Q: What surface does this nanobody cover?

A: A hydrophobic, largely aromatic pocket and its rim on a peptidyl-prolyl cis-trans isomerase from Rhodothermales. The structures and binding effects are a prediction model's guesses, presumably reasonable but not measured.

Q: The target sequence is: MRKSLFLLPLLLLFAACDATDSDVASANSTVTVNYTGTLEDGTVFDQAQGATFNLAQTIPGFRDGVAGMRIGEQRTFVVPPEQGYGAQGVPGTIPPNATLTFEVELVDVL

The starting nanobody is: EVQLVESGGGVVQPGGSLRLSCVASRIDVSNRAKAWYRQTPGNQRDWLATIAAGDKTYYADSVKGRFTVSRDNAKNTVYLQMNSLRPEDTALYYCRDVLLDYWGQGTLVTVSS

Here is the predicted structure of the unmutated complex.
């Protein structure tokens, strides 16, 4: 609750502070991000600057980790294998049952 | 939106060569992990090769020494050079961005006399 409503009923101006915000990513947003993906041993398996894509097209752990970020926010999150590449992995890149760490900066929400 | 377009497939005789291309738009290929897969009717997609961050490359045993994955950042393109082709290499070939769960139409390679 905004604490702008006191003796002046027109304190107002902030009474409409809605939780919906166009600079907040949702699980199906098209976003621009900077990110680095690392394995448990610190190996960088993937990274980008200014990558634009729809979160619904990404692995579930990446999508869910970015959802709720605001433009300009940086977030580090861990993706367990069931939200990543599972027992199959991606041969040569992501070992079976790998836990991933992503560092993400949200640059834009389109 | 991101697009990855495979091309370069065709009909070639055994022992021949082809170079497949995967052209990316609206996303850079540099340092992003990209992988090549192939699929024959009735089977799952088989992994062939990956080019990862730092241009590190990895190959399935079935293609090691015959196939080479590379990229050209200036053309925003990832390549699969296929040499010494065999009839069992006949398949639909797909390029994949490792982070994205997306499969395009692919490019068909047919190796037959």

Numbering each chain sequentially, what do the binder replacements S30H and A33Y do?

A: Predicted binding is weaker. Y33 reaches target F45 and T93 but loses alanine's packing and backbone hydrogen bond with target D46, perhaps because the ring is too bulky. H30 gives up a faint contact with target Q47.

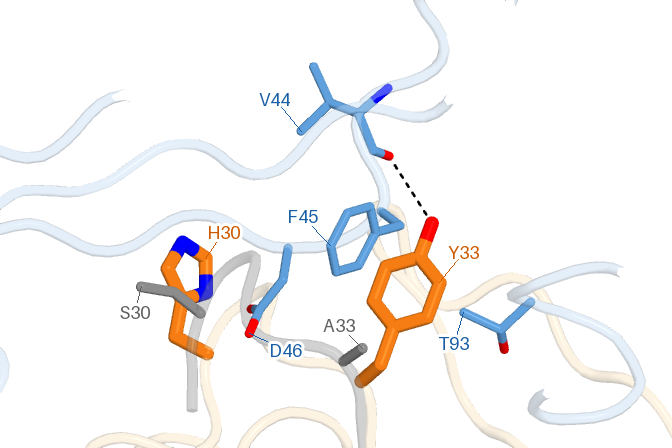
A33Y and S30H, with old side chains gray, new ones orange, and target V44, F45, D46 and T93 blue. These views use one predicted model apiece and draw its polar contacts as dashes; only those that persist from model to model count as bonds in the text.

Q: What about S30R with N31G?

A: This mutant is predicted to bind better and becomes the parent for subsequent replacements. N31 rests against target Q47, whereas G31 forms a backbone-to-backbone hydrogen bond with it, and binder A53 gains another with target F45. Glycine's flexibility may let the backbones meet, though R30, still only grazing Q47, could contribute.

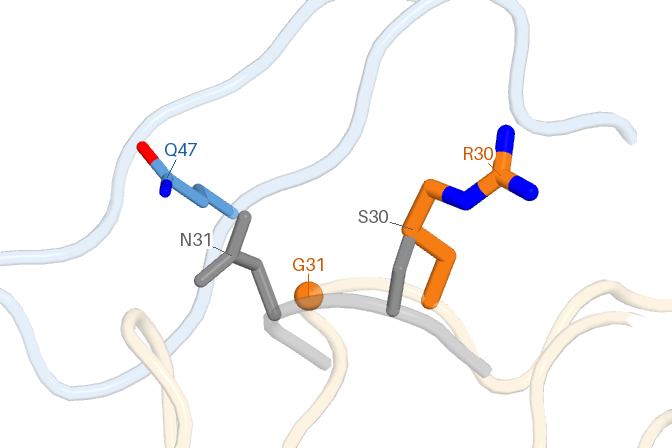
N31G and S30R beside target Q47.

Q: And G54N with D101Q?

A: It is a poorer predicted binder. Position 54 stays off the target, while Q101 gains a backbone bond with target Q57 and contact with I59. However, binder R32, A33 and W47 lose packing, which may outweigh those gains.

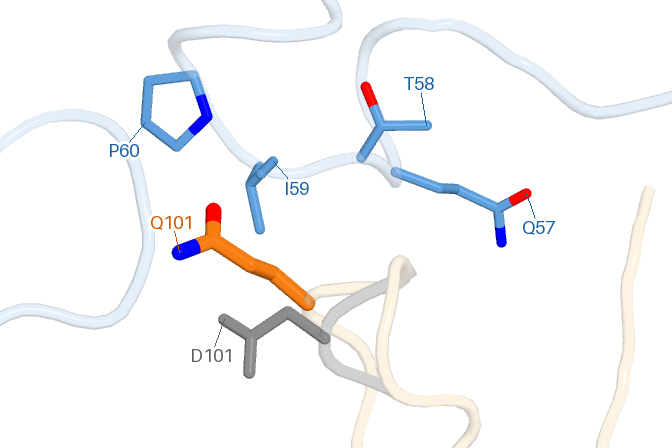
D101Q with target Q57, T58, I59 and P60.

Q: How do T50A and Y58L fare?

A: They weaken predicted binding. L58 meets target G92 as tyrosine does, but A50 has no hydroxyl and loses threonine's hydrogen bond to target T93, a plausible cost.

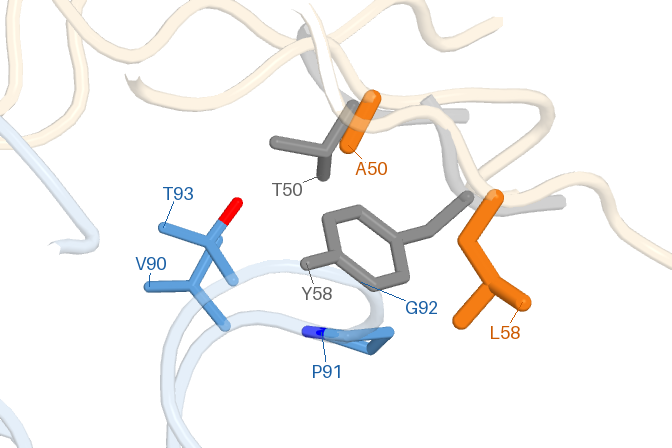
T50A and Y58L beside target V90 through T93.

Q: What does G31P do?

A: The mutant is predicted to bind worse. Glycine's backbone bond to target Q47 disappears, as does binder A33's packing on target D46. Proline, rigid and lacking an amide hydrogen, probably suits this backbone pairing poorly.

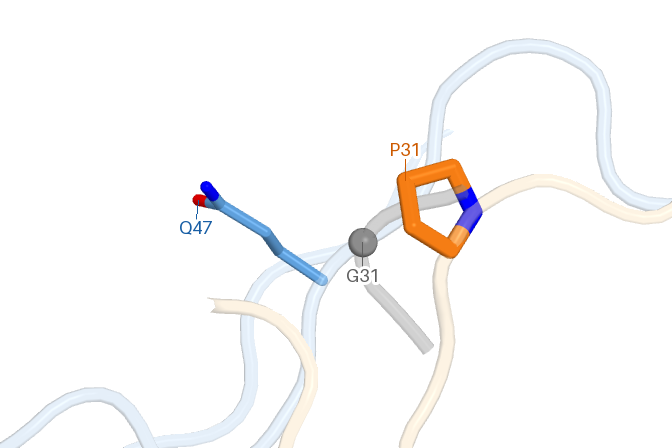
G31P beside target Q47.

Q: And V98L?

A: Predicted binding is stronger, so L98 joins the parent. Like valine, it contacts target Y85 and V90 and bonds to Y85 through its backbone. The longer hydrophobic side chain may fit more snugly, and binder V2 and D101 gain hydrogen bonds with target Q57.

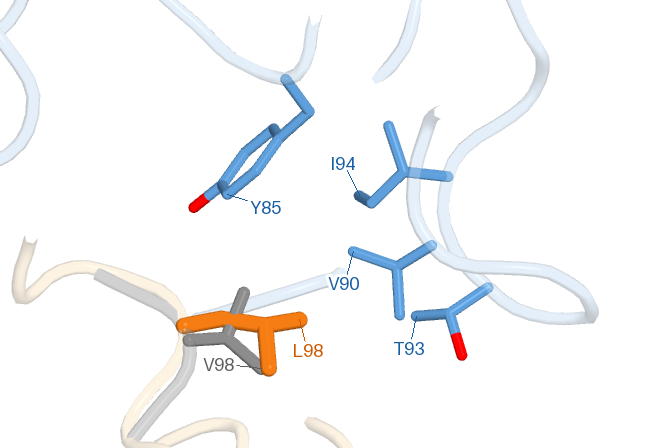
V98L among target Y85, V90, T93 and I94.

Q: What about I27S, T50L, A52Y and L100Q?

A: This is a far poorer predicted binder. In the parent, I27, T50 and L100 engage target F53, T93 and Q57, respectively. The mutant cannot be placed reliably, so contacts cannot explain the result.

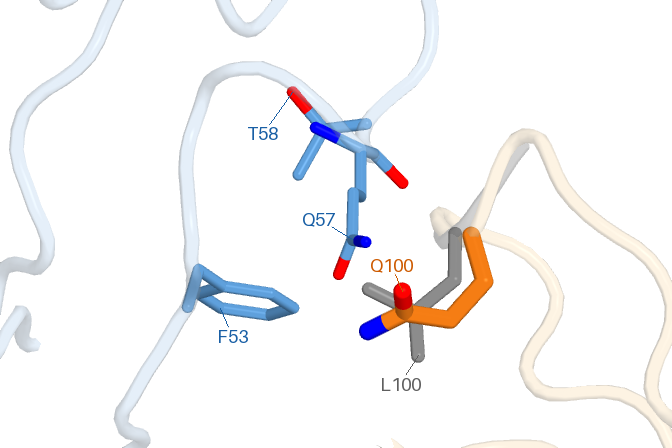
L100Q with target F53, Q57 and T58.

Q: How does R32H with Y102F compare?

A: It is predicted to bind worse. H32 lies against target Y35, A51 and F53 but lacks the longer arginine's hydrogen bond to Y35. Binder G31 and A53 also lose their backbone bonds, and F102's closer contact with target Q57 apparently cannot compensate.

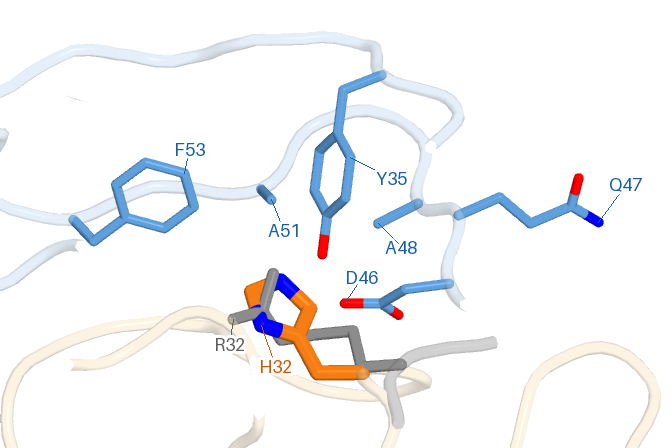
R32H near target Y35, A48, A51 and F53.

Q: And R32G, Y58V, L98Q and L99F?

A: Predicted binding is much weaker. The parent's L99 fills the pocket of target Y35, F53, I59, F62 and F102. Phenylalanine might crowd it, but no dependable pose emerges, leaving the cause open.

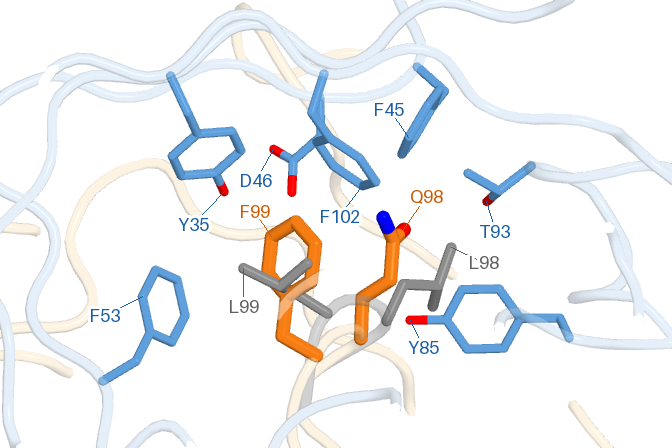
L99F and L98Q with target Y35, F53, Y85 and F102.

Q: What follows from I27H, A52L, L98V and L99V?

A: The mutant is predicted to bind far worse. V99 leaves leucine's pocket partners for target F45 and D46, suggesting that valine is too short. Although L52 and V98 reach target T93, H27 loses target F53, and binder G31 and A53 lose their backbone bonds.

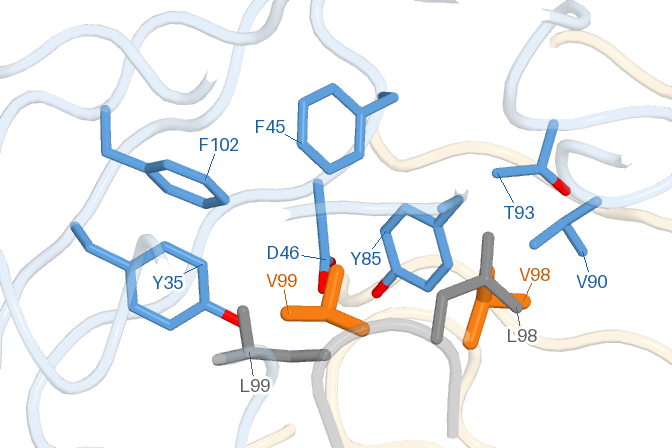
L99V and L98V with target F45, D46, Y85 and V90.

Q: What about G31M, A52F, L98V and L100S?

A: They make a poorer predicted binder. The nanobody sits differently, with F52 nestled among target F45, Y85 and their neighbours. M31 trades the backbone bond with target Q47 for contact with F53 and Q57, and S100 has no stable partner. The new packing seemingly cannot replace the old arrangement.

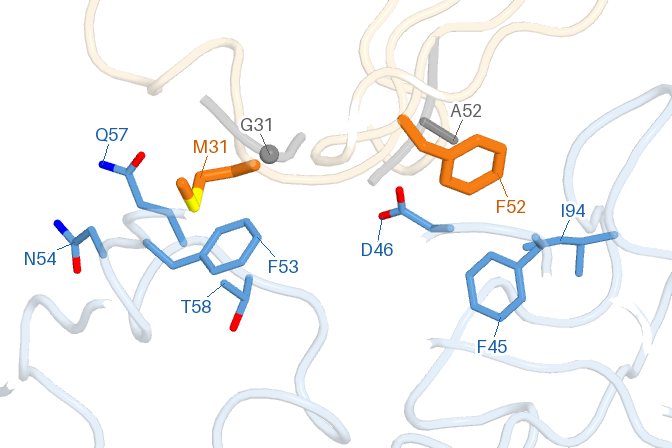
A52F and G31M near target F45, F53 and Q57, with the old binder laid onto the new pose.

Q: And L100S alone?

A: Predicted binding weakens. Leucine lies against target Q57, whereas serine meets target F53, and binder V2 and I27 both lose contact with that ring. Leucine's bulk may help organize this cluster.

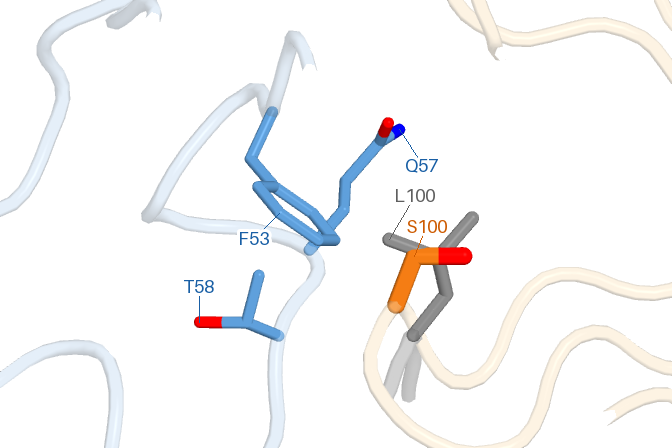
L100S beside target F53, Q57 and T58.

Q: What does A53D do?

A: It gives a poorer predicted binder. Aspartate hydrogen-bonds to target Q47 but abandons alanine's fit along target V44, F45 and D46, including the backbone bond. Its greater size, or its negative charge near D46, may be responsible.

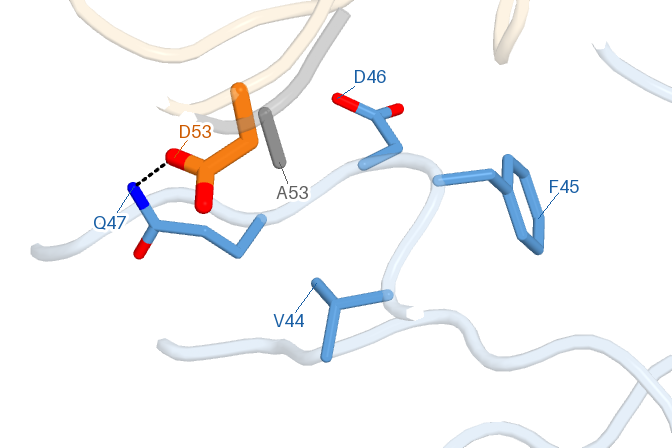
A53D alongside target V44 through Q47.

Q: How about D28S, A52I, K56I and Y58A?

A: This mutant is a better predicted binder, and all four replacements pass into the parent. I52 settles against target F45, which alanine only brushes, while A58 retreats from target G92. S28 and I56 have no lasting contacts, and binder I27 gains target A51. Covering the F45 ring plausibly helps, but no replacement is isolated.

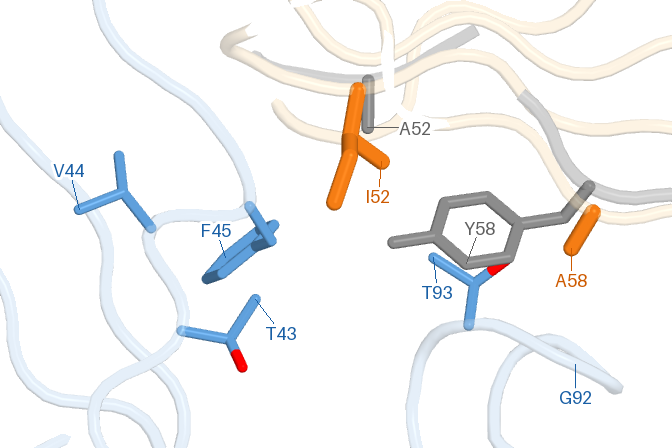
A52I and Y58A near target F45, G92 and T93.

Q: And G31K, I52S, A58M and L99I?

A: Predicted binding is far weaker. I99 keeps most pocket contacts but stops packing against target I59, and M58 reaches target G92. K31 loses the backbone bond to target Q47 and S52 loses target F45, so several losses probably add up.

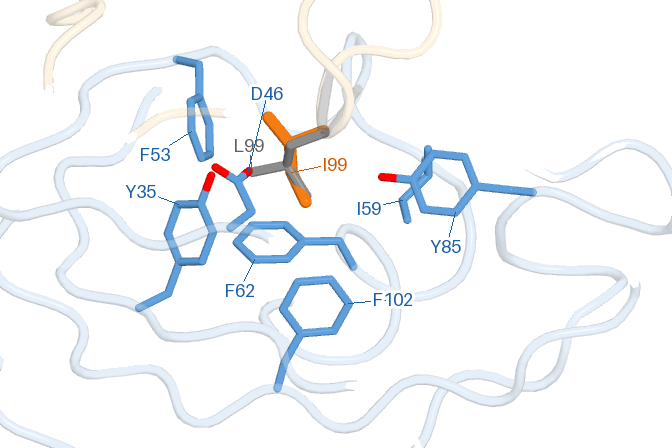
L99I among target Y35, F53, I59, F62 and F102.

Q: What happens with L98W?

A: The mutant is predicted to bind much worse. Tryptophan keeps leucine's partners and adds target T93 and I94, but binder T50 loses its hydrogen bond to T93. The large ring may crowd this loop, so more contact need not mean a better fit.

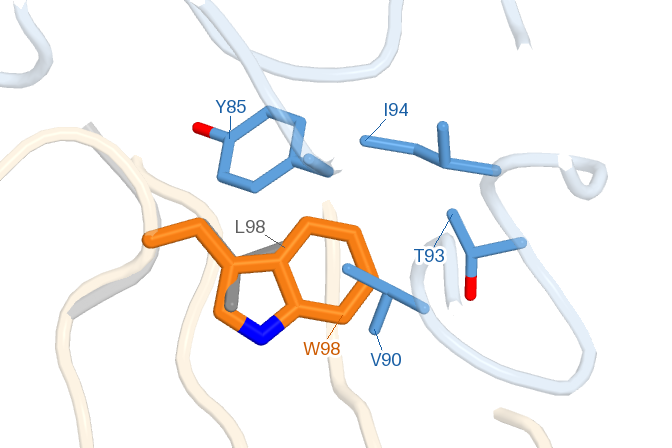
L98W with target Y85, V90, T93 and I94.

Q: What about R30S with K34Y?

A: Predicted binding is about the same, and the parent stays. Either residue at binder position 30 only skims target Q47, and neither at 34 makes a consistent contact, which may explain the tolerance.

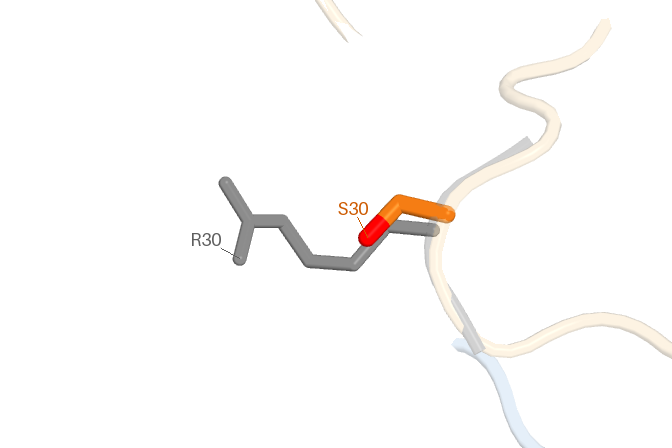
R30S, with no target residue close enough to draw.

Q: And R30H, A33M, L98V and L99V?

A: The result is a much poorer predicted binder. H30 remains peripheral and M33 adds contacts, including target F45 and I94, but V98 loses target V90. V99 keeps its backbone bond to target I59 yet loses the aromatic pocket, again suggesting insufficient reach.

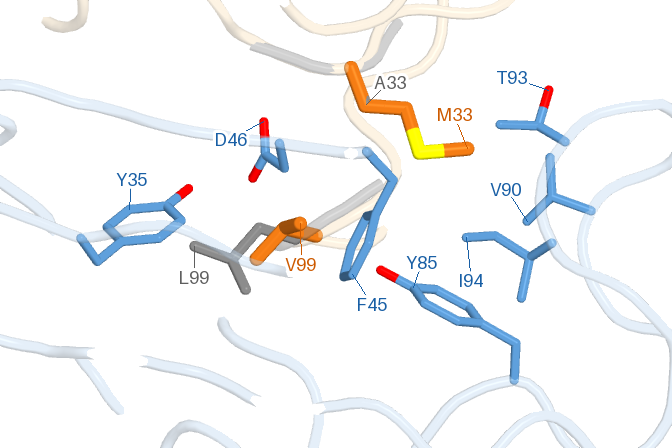
L99V and A33M with target Y35, F45, D46 and I94.

Q: Which design is best overall?

A: The one carrying D28S, S30R, N31G, A52I, K56I, Y58A and V98L. It is predicted to bind far better than the start, with a confidently modelled interface.

Its sequence is: EVQLVESGGGVVQPGGSLRLSCVASRISVRGRAKAWYRQTPGNQRDWLATIIAGDITAYADSVKGRFTVSRDNAKNTVYLQMNSLRPEDTALYYCRDLLLDYWGQGTLVTVSS

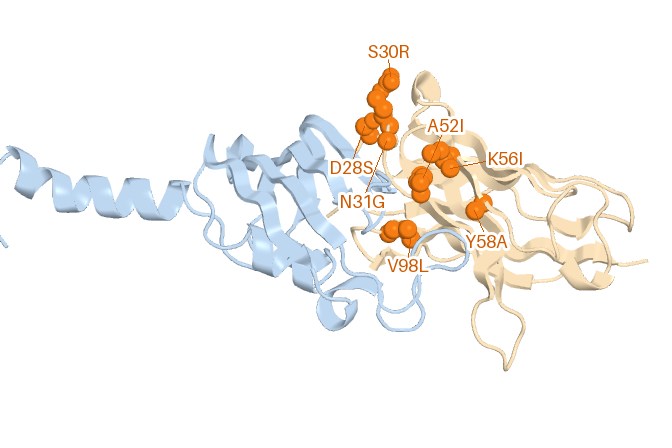
The final complex, with the target pale blue, the binder pale orange and side chains that differ from the start as orange spheres.

Q: What does this target want from a binder?

A: The predictions favor leucines in CDR3: L99 in the aromatic pocket, L98 against target Y85 and V90, and L100 joining binder V2 and I27 around target F53. Along the rim, they favor a flexible G31 and small A33 and A53, hydrogen bonds from R32 to target Y35 and from T50 to target T93, and a hydrophobic I52 on target F45. Only binder positions 31, 53, 98 and 100 are changed singly, so the other preferences are less certain.

They disfavor proline at 31, aspartate at 53, tryptophan at 98, serine at 100 and probably a shorter side chain at 99. Extra packing generally seems a poor trade when it costs the rim's hydrogen bonds.